# Nanobody variants against Escherichia coli lipoprotein YghG

Target sequence: CASHNENASLLAKKQAQNISQNLPIKSAGYTLVLAQSSGTTVKMTIISEAGTQTTQTPDAFLTSYQRQMCADPTVKLMITEGINYSITINDTRTGNQYQRKLDRTTCGIVKA

Starting nanobody sequence: EVQLLESGGGLVQPGGSLRLSCAASGFTSDRSFESWVRQAPGKGPEWVSGIVSDSGETYYADSVKGRFTISRDNSKNTLYLQMNSLRAEDTAVYYCAKEEVDLREGETKTYRGQGTLVTVSS

Modelled complex:
Amino acid sequence: CASHNENASLLAKKQAQNISQNLPIKSAGYTLVLAQSSGTTVKMTIISEAGTQTTQTPDAFLTSYQRQMCADPTVKLMITEGINYSITINDTRTGNQYQRKLDRTTCGIVKA
Amino acid sequence: EVQLLESGGGLVQPGGSLRLSCAASGFTSDRSFESWVRQAPGKGPEWVSGIVSDSGETYYADSVKGRFTISRDNSKNTLYLQMNSLRAEDTAVYYCAKEEVDLREGETKTYRGQGTLVTVSS
């Protein structure tokens, strides 16, 4: 049988492909422009465009987005299967980058 | 072995132009977000521009929008940054960056080259 890492790598690739079918996704000054897999990681790249008038800074957006993703049943399943998500925001206004990792620890997913 | 090599930097007068190149090798990903990042002396890194390798969609920091153009030649696996209307504040070491799996570690890593110096001075 394939190892757990090999199964998770295949799932990460499928998850990245599924997300990519709907890209780009724009919301409130944030645009998800790429989803890719790298080993067991789903890498998501977001651009925060100039002139954003939201109440959320990139850090606040990532905290909210993390909460929403960690609650999503599909994301929970993927993390249980050994996948993690690496989210990067490139802020066009400042040139700053912000990163957040979603995994069992950061999503608070406890083994039964 | 993943490698990135920047070139094309130099000394240029304000208002001048330069074209930076980044030759990539050893990467296995079929999709990537490839970027230029610069670091001026005494300052932190500043993301400048990015391109999605498969769709060709481009993105720019406000400080360079309208003056810089990012592009890619897929046949040569080379990333470019055309820099026009250069200003003194564009003086920095410019790096290309790409995310890739380190096959020995199985983790996503961000790779940068050694950088190429751009100096804009009268």
């Amino acid at each position: 049988c394939a190892s757990h890492n090999e199964n998770a790598s295949l799932l990460a690739k499928k998850q990245a492909q599924n997300i990519s079918q709907n890209l780009p996704i724009k919301s409130a000054g944030y645009t998800l422009v790429l989803a890719q897999s790298s080993g067991t990681t789903v890498k998501m790249t977001i651009i925060s465009e100039a002139g954003t008038q939201t109440t959320q800074t990139p850090d606040a957006f990532l905290t909210s987005y993390q909460r929403q993703m960690c609650a999503d049943p599909t994301v929970k399943l993927m993390i249980t299967e050994g996948i993690n998500y690496s989210i990067t925001i490139n802020d066009t206004r400042t040139g700053n980058q912000y990163q957040r990792k979603l995994d069992r620890t950061t999503c608070g997913i406890v083994k039964a | 072995e993943v490698q990135l090599l920047e070139s094309g930097g130099g000394l240029v007068q304000p208002g001048g132009s330069l074209r930076l190149s980044c030759a990539a090798s050893g990467f296995t990903s079929d999709r990537s977000f490839e970027s230029w990042v610069r670091q001026a002396p005494g300052k932190g890194p500043e993301w400048v521009s990015g391109i999605v390798s498969d769709s060709g969609e481009t993105y720019y920091a406000d400080s360079v929008k309208g003056r810089f153009t990012i592009s890619r030649d897929n046949s040569k696996n080379t990333l470019y940054l055309q820099m026009n209307s250069l200003r003194a504040e564009d003086t920095a070491v410019y790096y290309c960056a790409k995310e890739e799996v380190d096959l020995r570690e199985g983790e996503t890593k961000t790779y940068r080259g050694q950088g190429t110096l751009v100096t804009v001075s009268s």

All structures and outcomes were computational predictions, and none was confirmed by experiment.

## E105→T

E105→T in CDR3 (numbered sequentially along the chain) was predicted to reduce binding relative to the starting design, which remained the parent, meaning the best design so far. Neither nanobody could be placed reliably on the target, so contacts offered no explanation.

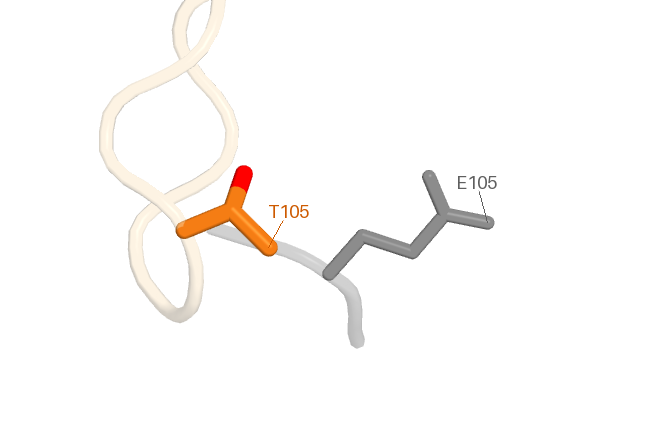
E105→T, with the parent overlaid on the new pose, the old side chain gray and the new orange; target residues, blue elsewhere, were too distant to draw. The close-ups each come from a single predicted structure, whose polar contacts are dashed; the description keeps to bonds found in a majority of the models.

## F33→L, E105→T and T110→D

The design combining F33→L, E105→T and T110→D came out far ahead in predicted binding and became the parent. A defined pose emerged, with L33 in CDR1 against target I47. D110 in CDR3 hydrogen-bonded to target Q36 and formed a salt bridge with target K43, while T105 only grazed target K13 and Q17. The nonpolar contact and charge pair plausibly helped, although no mutation's share was isolated.

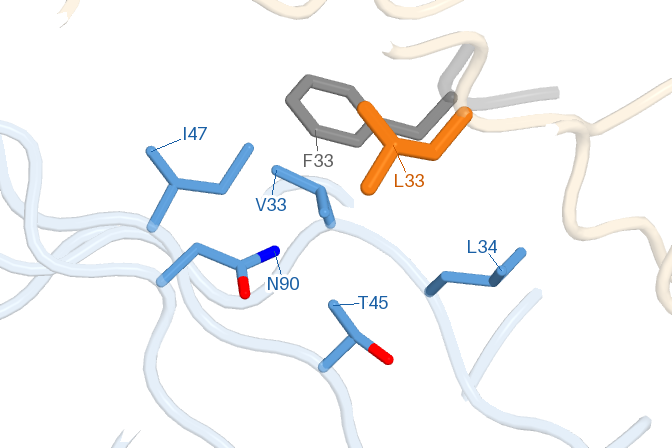
F33→L beside target V33, L34, T45 and I47, with the parent overlaid on the new pose.

## V52→I and K109→G

Built from this parent, the V52→I, K109→G design was modelled as the slightly stronger binder and was carried forward. In CDR2, isoleucine rested on target V33 as valine had. K109 had scarcely reached target Q36, whereas G109 hydrogen-bonded to it through the backbone, perhaps aided by glycine's flexibility.

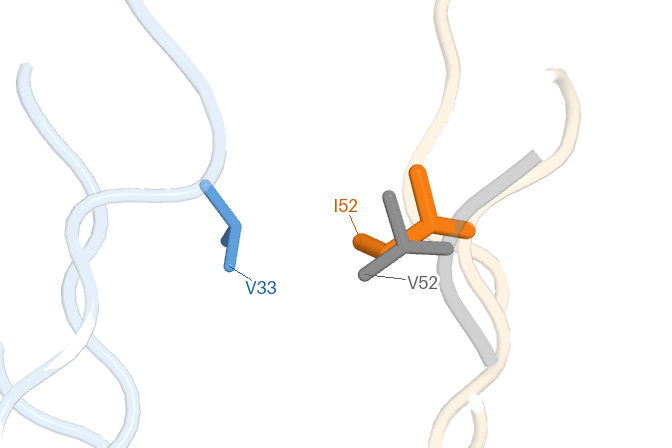
V52→I beside target V33.

## L33→Y, T105→H and E107→Q

Together, L33→Y, T105→H and E107→Q were predicted to reduce binding greatly. Y33 reached target V33, L34 and T45 as well as I47, and H105 stayed peripheral. Neutral Q107 lost the salt bridge to target K13, and binder D110 lost its hydrogen bond to target Q36. Broader packing apparently could not offset the polar losses.

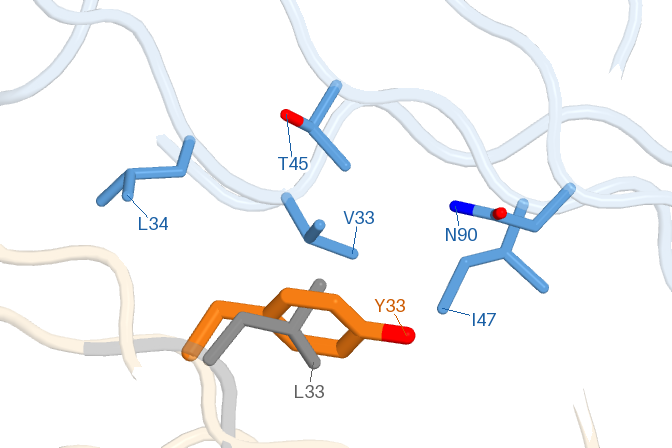
L33→Y among target V33, L34, T45 and I47.

## L103→Q

The L103→Q design fell behind the parent in predicted binding. Leucine in CDR3 had lain against target S20 and Q21, with backbone hydrogen bonds to Q17 and Q21. Glutamine lost touch with Q21, and the salt bridge from binder E107 to target K13 disappeared, suggesting that leucine helped position the loop.

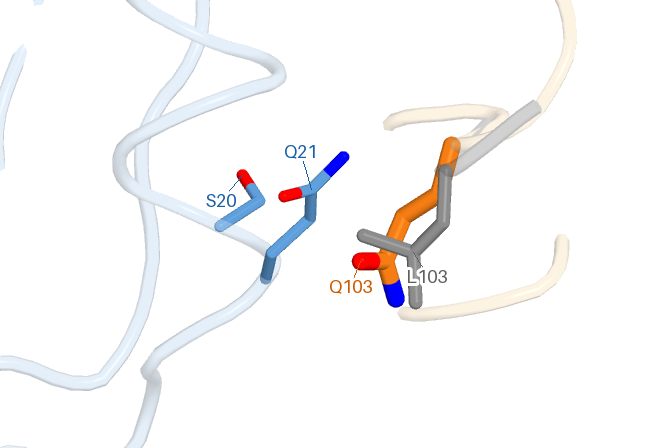
L103→Q beside target S20 and Q21.

## E57→S, L103→E and T108→S

With E57→S, L103→E and T108→S, the nanobody was modelled as a much weaker binder than the parent. S57 gave up the salt bridge to target K26. E103 exchanged leucine's contacts for a backbone hydrogen bond to target K13, while S108 stayed on target Q36 and S37. Lost charge pairing and nonpolar packing probably both contributed.

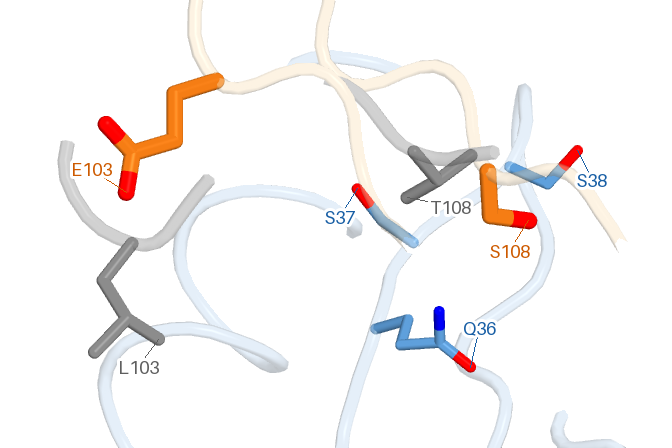
T108→S and L103→E with target Q36, S37 and S38, the parent overlaid on the new pose.

## E57→D, Y59→M and E100→M

The computed effect of E57→D, Y59→M and E100→M was a large drop in binding. D57 kept the charge but lost the salt bridge to target K26, presumably because aspartate is shorter. M59 preserved packing against target I47, and M100 the backbone hydrogen bond to target Q36. In the framework, E46 and W47 lost their packing against target G95 and I47, respectively.

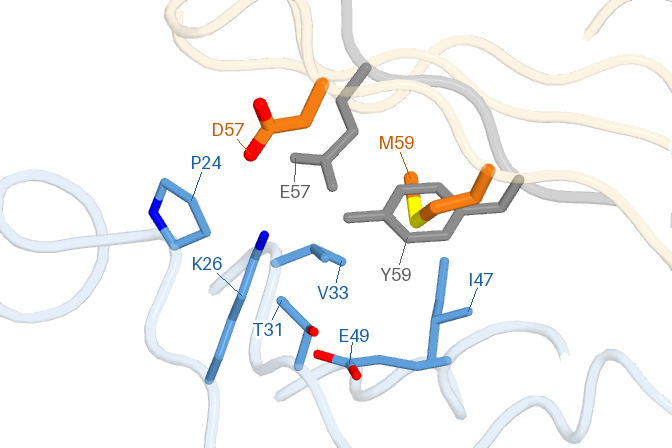
Y59→M and E57→D with target P24, K26, V33 and I47.

## L33→Q

L33→Q alone left the design far behind the parent in the predictions. Glutamine still met target I47 and also reached V33, while binder R31 stopped packing against target L23. A polar amide probably suited this hydrophobic patch poorly, since burying it costs hydrogen bonds to water.

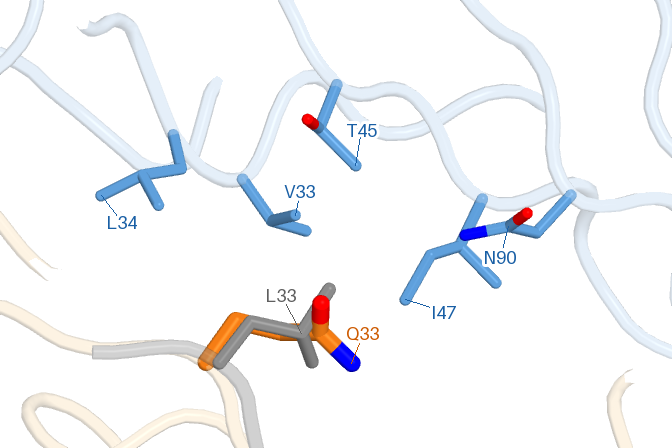
L33→Q among target V33, L34, T45 and I47.

## R31→Y

The R31→Y design was predicted to bind about as strongly as the parent, which was retained. Both CDR1 residues leaned on target L23 and L34, but tyrosine hydrogen-bonded to the target backbone at V33 instead of S20 and L23. This exchange and the packing shifts elsewhere appeared to balance.

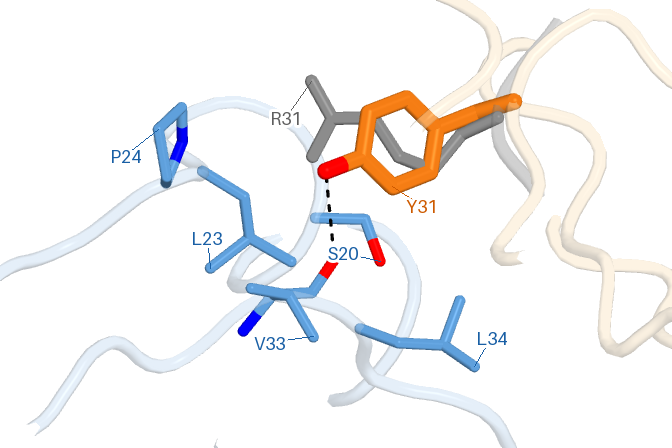
R31→Y beside target S20, L23, V33 and L34.

## L33→F and T108→S

L33→F with T108→S slightly reduced predicted binding. F33 touched target V33 in addition to I47, and S108 kept threonine's contacts with target Q36 and S37. Binder R31 lost its packing against target L23, possibly because the bulkier ring shifted CDR1, although the mutations were not separated.

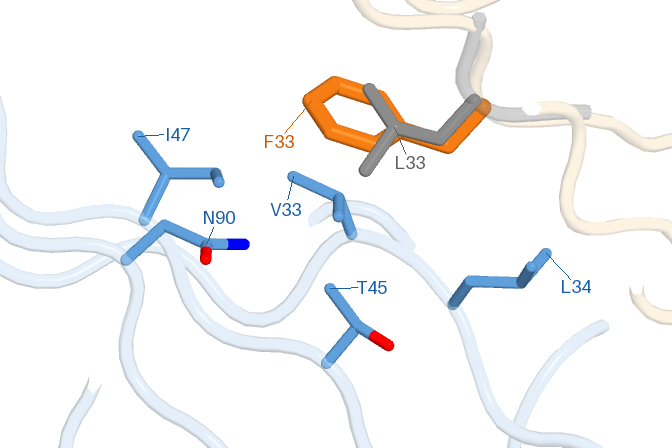
L33→F among target V33, L34, T45 and I47.

## T108→G

The T108→G design came out ahead in predicted binding and became the parent. Threonine had packed against target Q36 and hydrogen-bonded to the S37 backbone. Now binder G108 and G106 both paired backbone to backbone with target S37, V101 covered target Q36, and E99 hydrogen-bonded to target T45. Glycine may have let CDR3 settle along the strand, outweighing lost contacts at target S20 and L23.

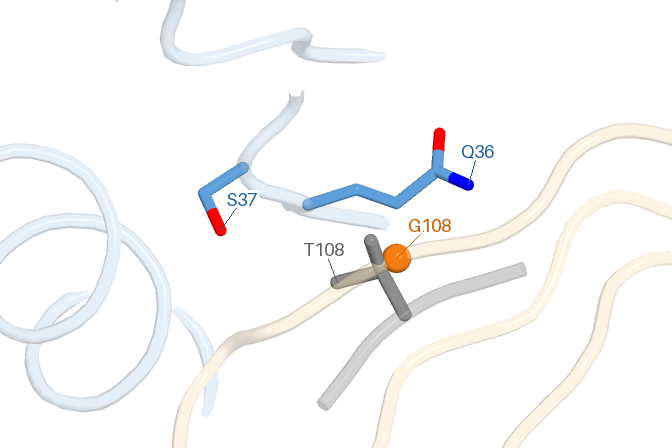
T108→G beside target Q36 and S37.

## Y59→I and E100→D

Derived from the new parent, the Y59→I, E100→D design was modelled as the weaker binder. I59 still lay against target I47, and D100 kept the backbone hydrogen bond to target Q36, so the contacts did not explain the decline.

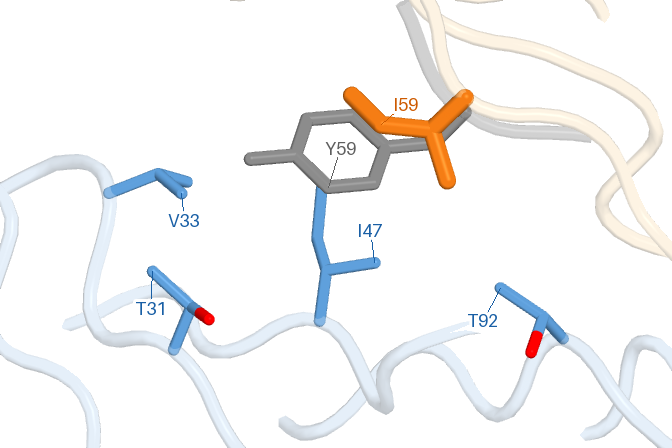
Y59→I beside target T31, V33, I47 and T92.

## V101→S and R104→D

V101→S and R104→D together lowered predicted binding. Serine traded valine's packing against target Q36 for a hydrogen bond to the target A35 backbone. D104 kept its backbone hydrogen bond to target Q17, but neighbouring L103 lost its own, and binder L33 came away from target I47. The loops may have shifted.

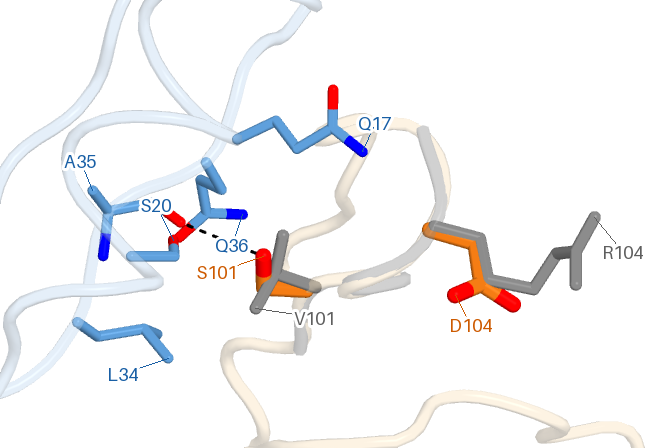
V101→S and R104→D with target Q17, A35 and Q36.

## L33→W, I52→H and E100→Q

The design carrying L33→W, I52→H and E100→Q was predicted to trail the parent by a wide margin. W33 reached target V33 as well as I47, and H52 added a hydrogen bond to the target V33 backbone. However, Q100 lost the backbone hydrogen bond to target Q36, and binder R31 lost its contacts with target S20 and L34. The larger rings may have displaced neighbouring residues.

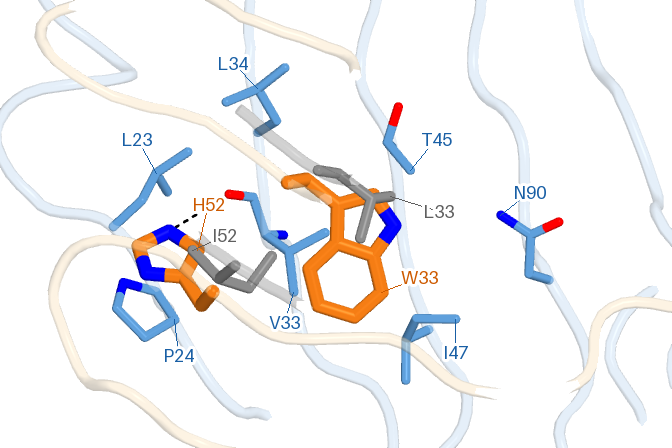
L33→W and I52→H with target P24, V33, L34 and I47.

## Best design and target preferences

The highest-ranked design carried F33→L, V52→I, E105→T, T108→G, K109→G and T110→D, and was predicted to bind far better than the starting nanobody.

Final sequence: EVQLLESGGGLVQPGGSLRLSCAASGFTSDRSLESWVRQAPGKGPEWVSGIISDSGETYYADSVKGRFTISRDNSKNTLYLQMNSLRAEDTAVYYCAKEEVDLRTGEGGDYRGQGTLVTVSS

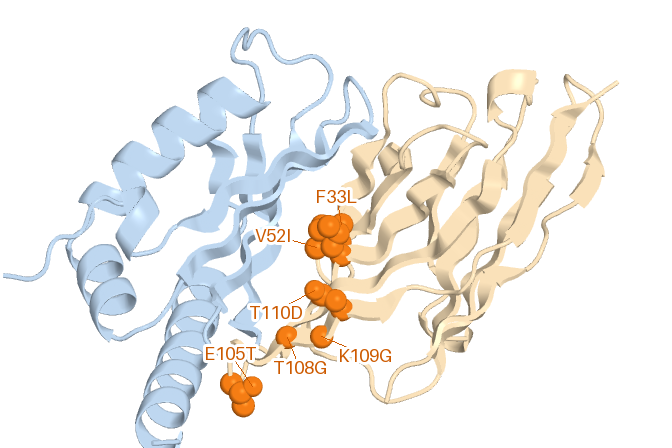
The final complex, with the target pale blue, the binder pale orange and side chains differing from the start as orange spheres.

The predictions favored a CDR3 whose backbone hydrogen-bonded to target Q17, Q36 and S37, with glycine at binder positions 108 and, less certainly, 109. Acidic binder residues E107 and D110 complemented target K13 and K43. Leucine was preferred to glutamine at binder position 103, and nonpolar V101 covered target Q36.

At target V33 and I47, the predictions favored hydrophobic packing from binder L33, I52 and Y59, supported by framework W47. Binder position 31 accepted arginine or tyrosine against target L34.

The clearest substitution to avoid was polar glutamine at binder position 33. Designs with aromatic residues there, shorter side chains at 57 or a neutral residue at 107 also ranked lower, although those mutations came in combinations. Added contacts alone did not ensure stronger predicted binding.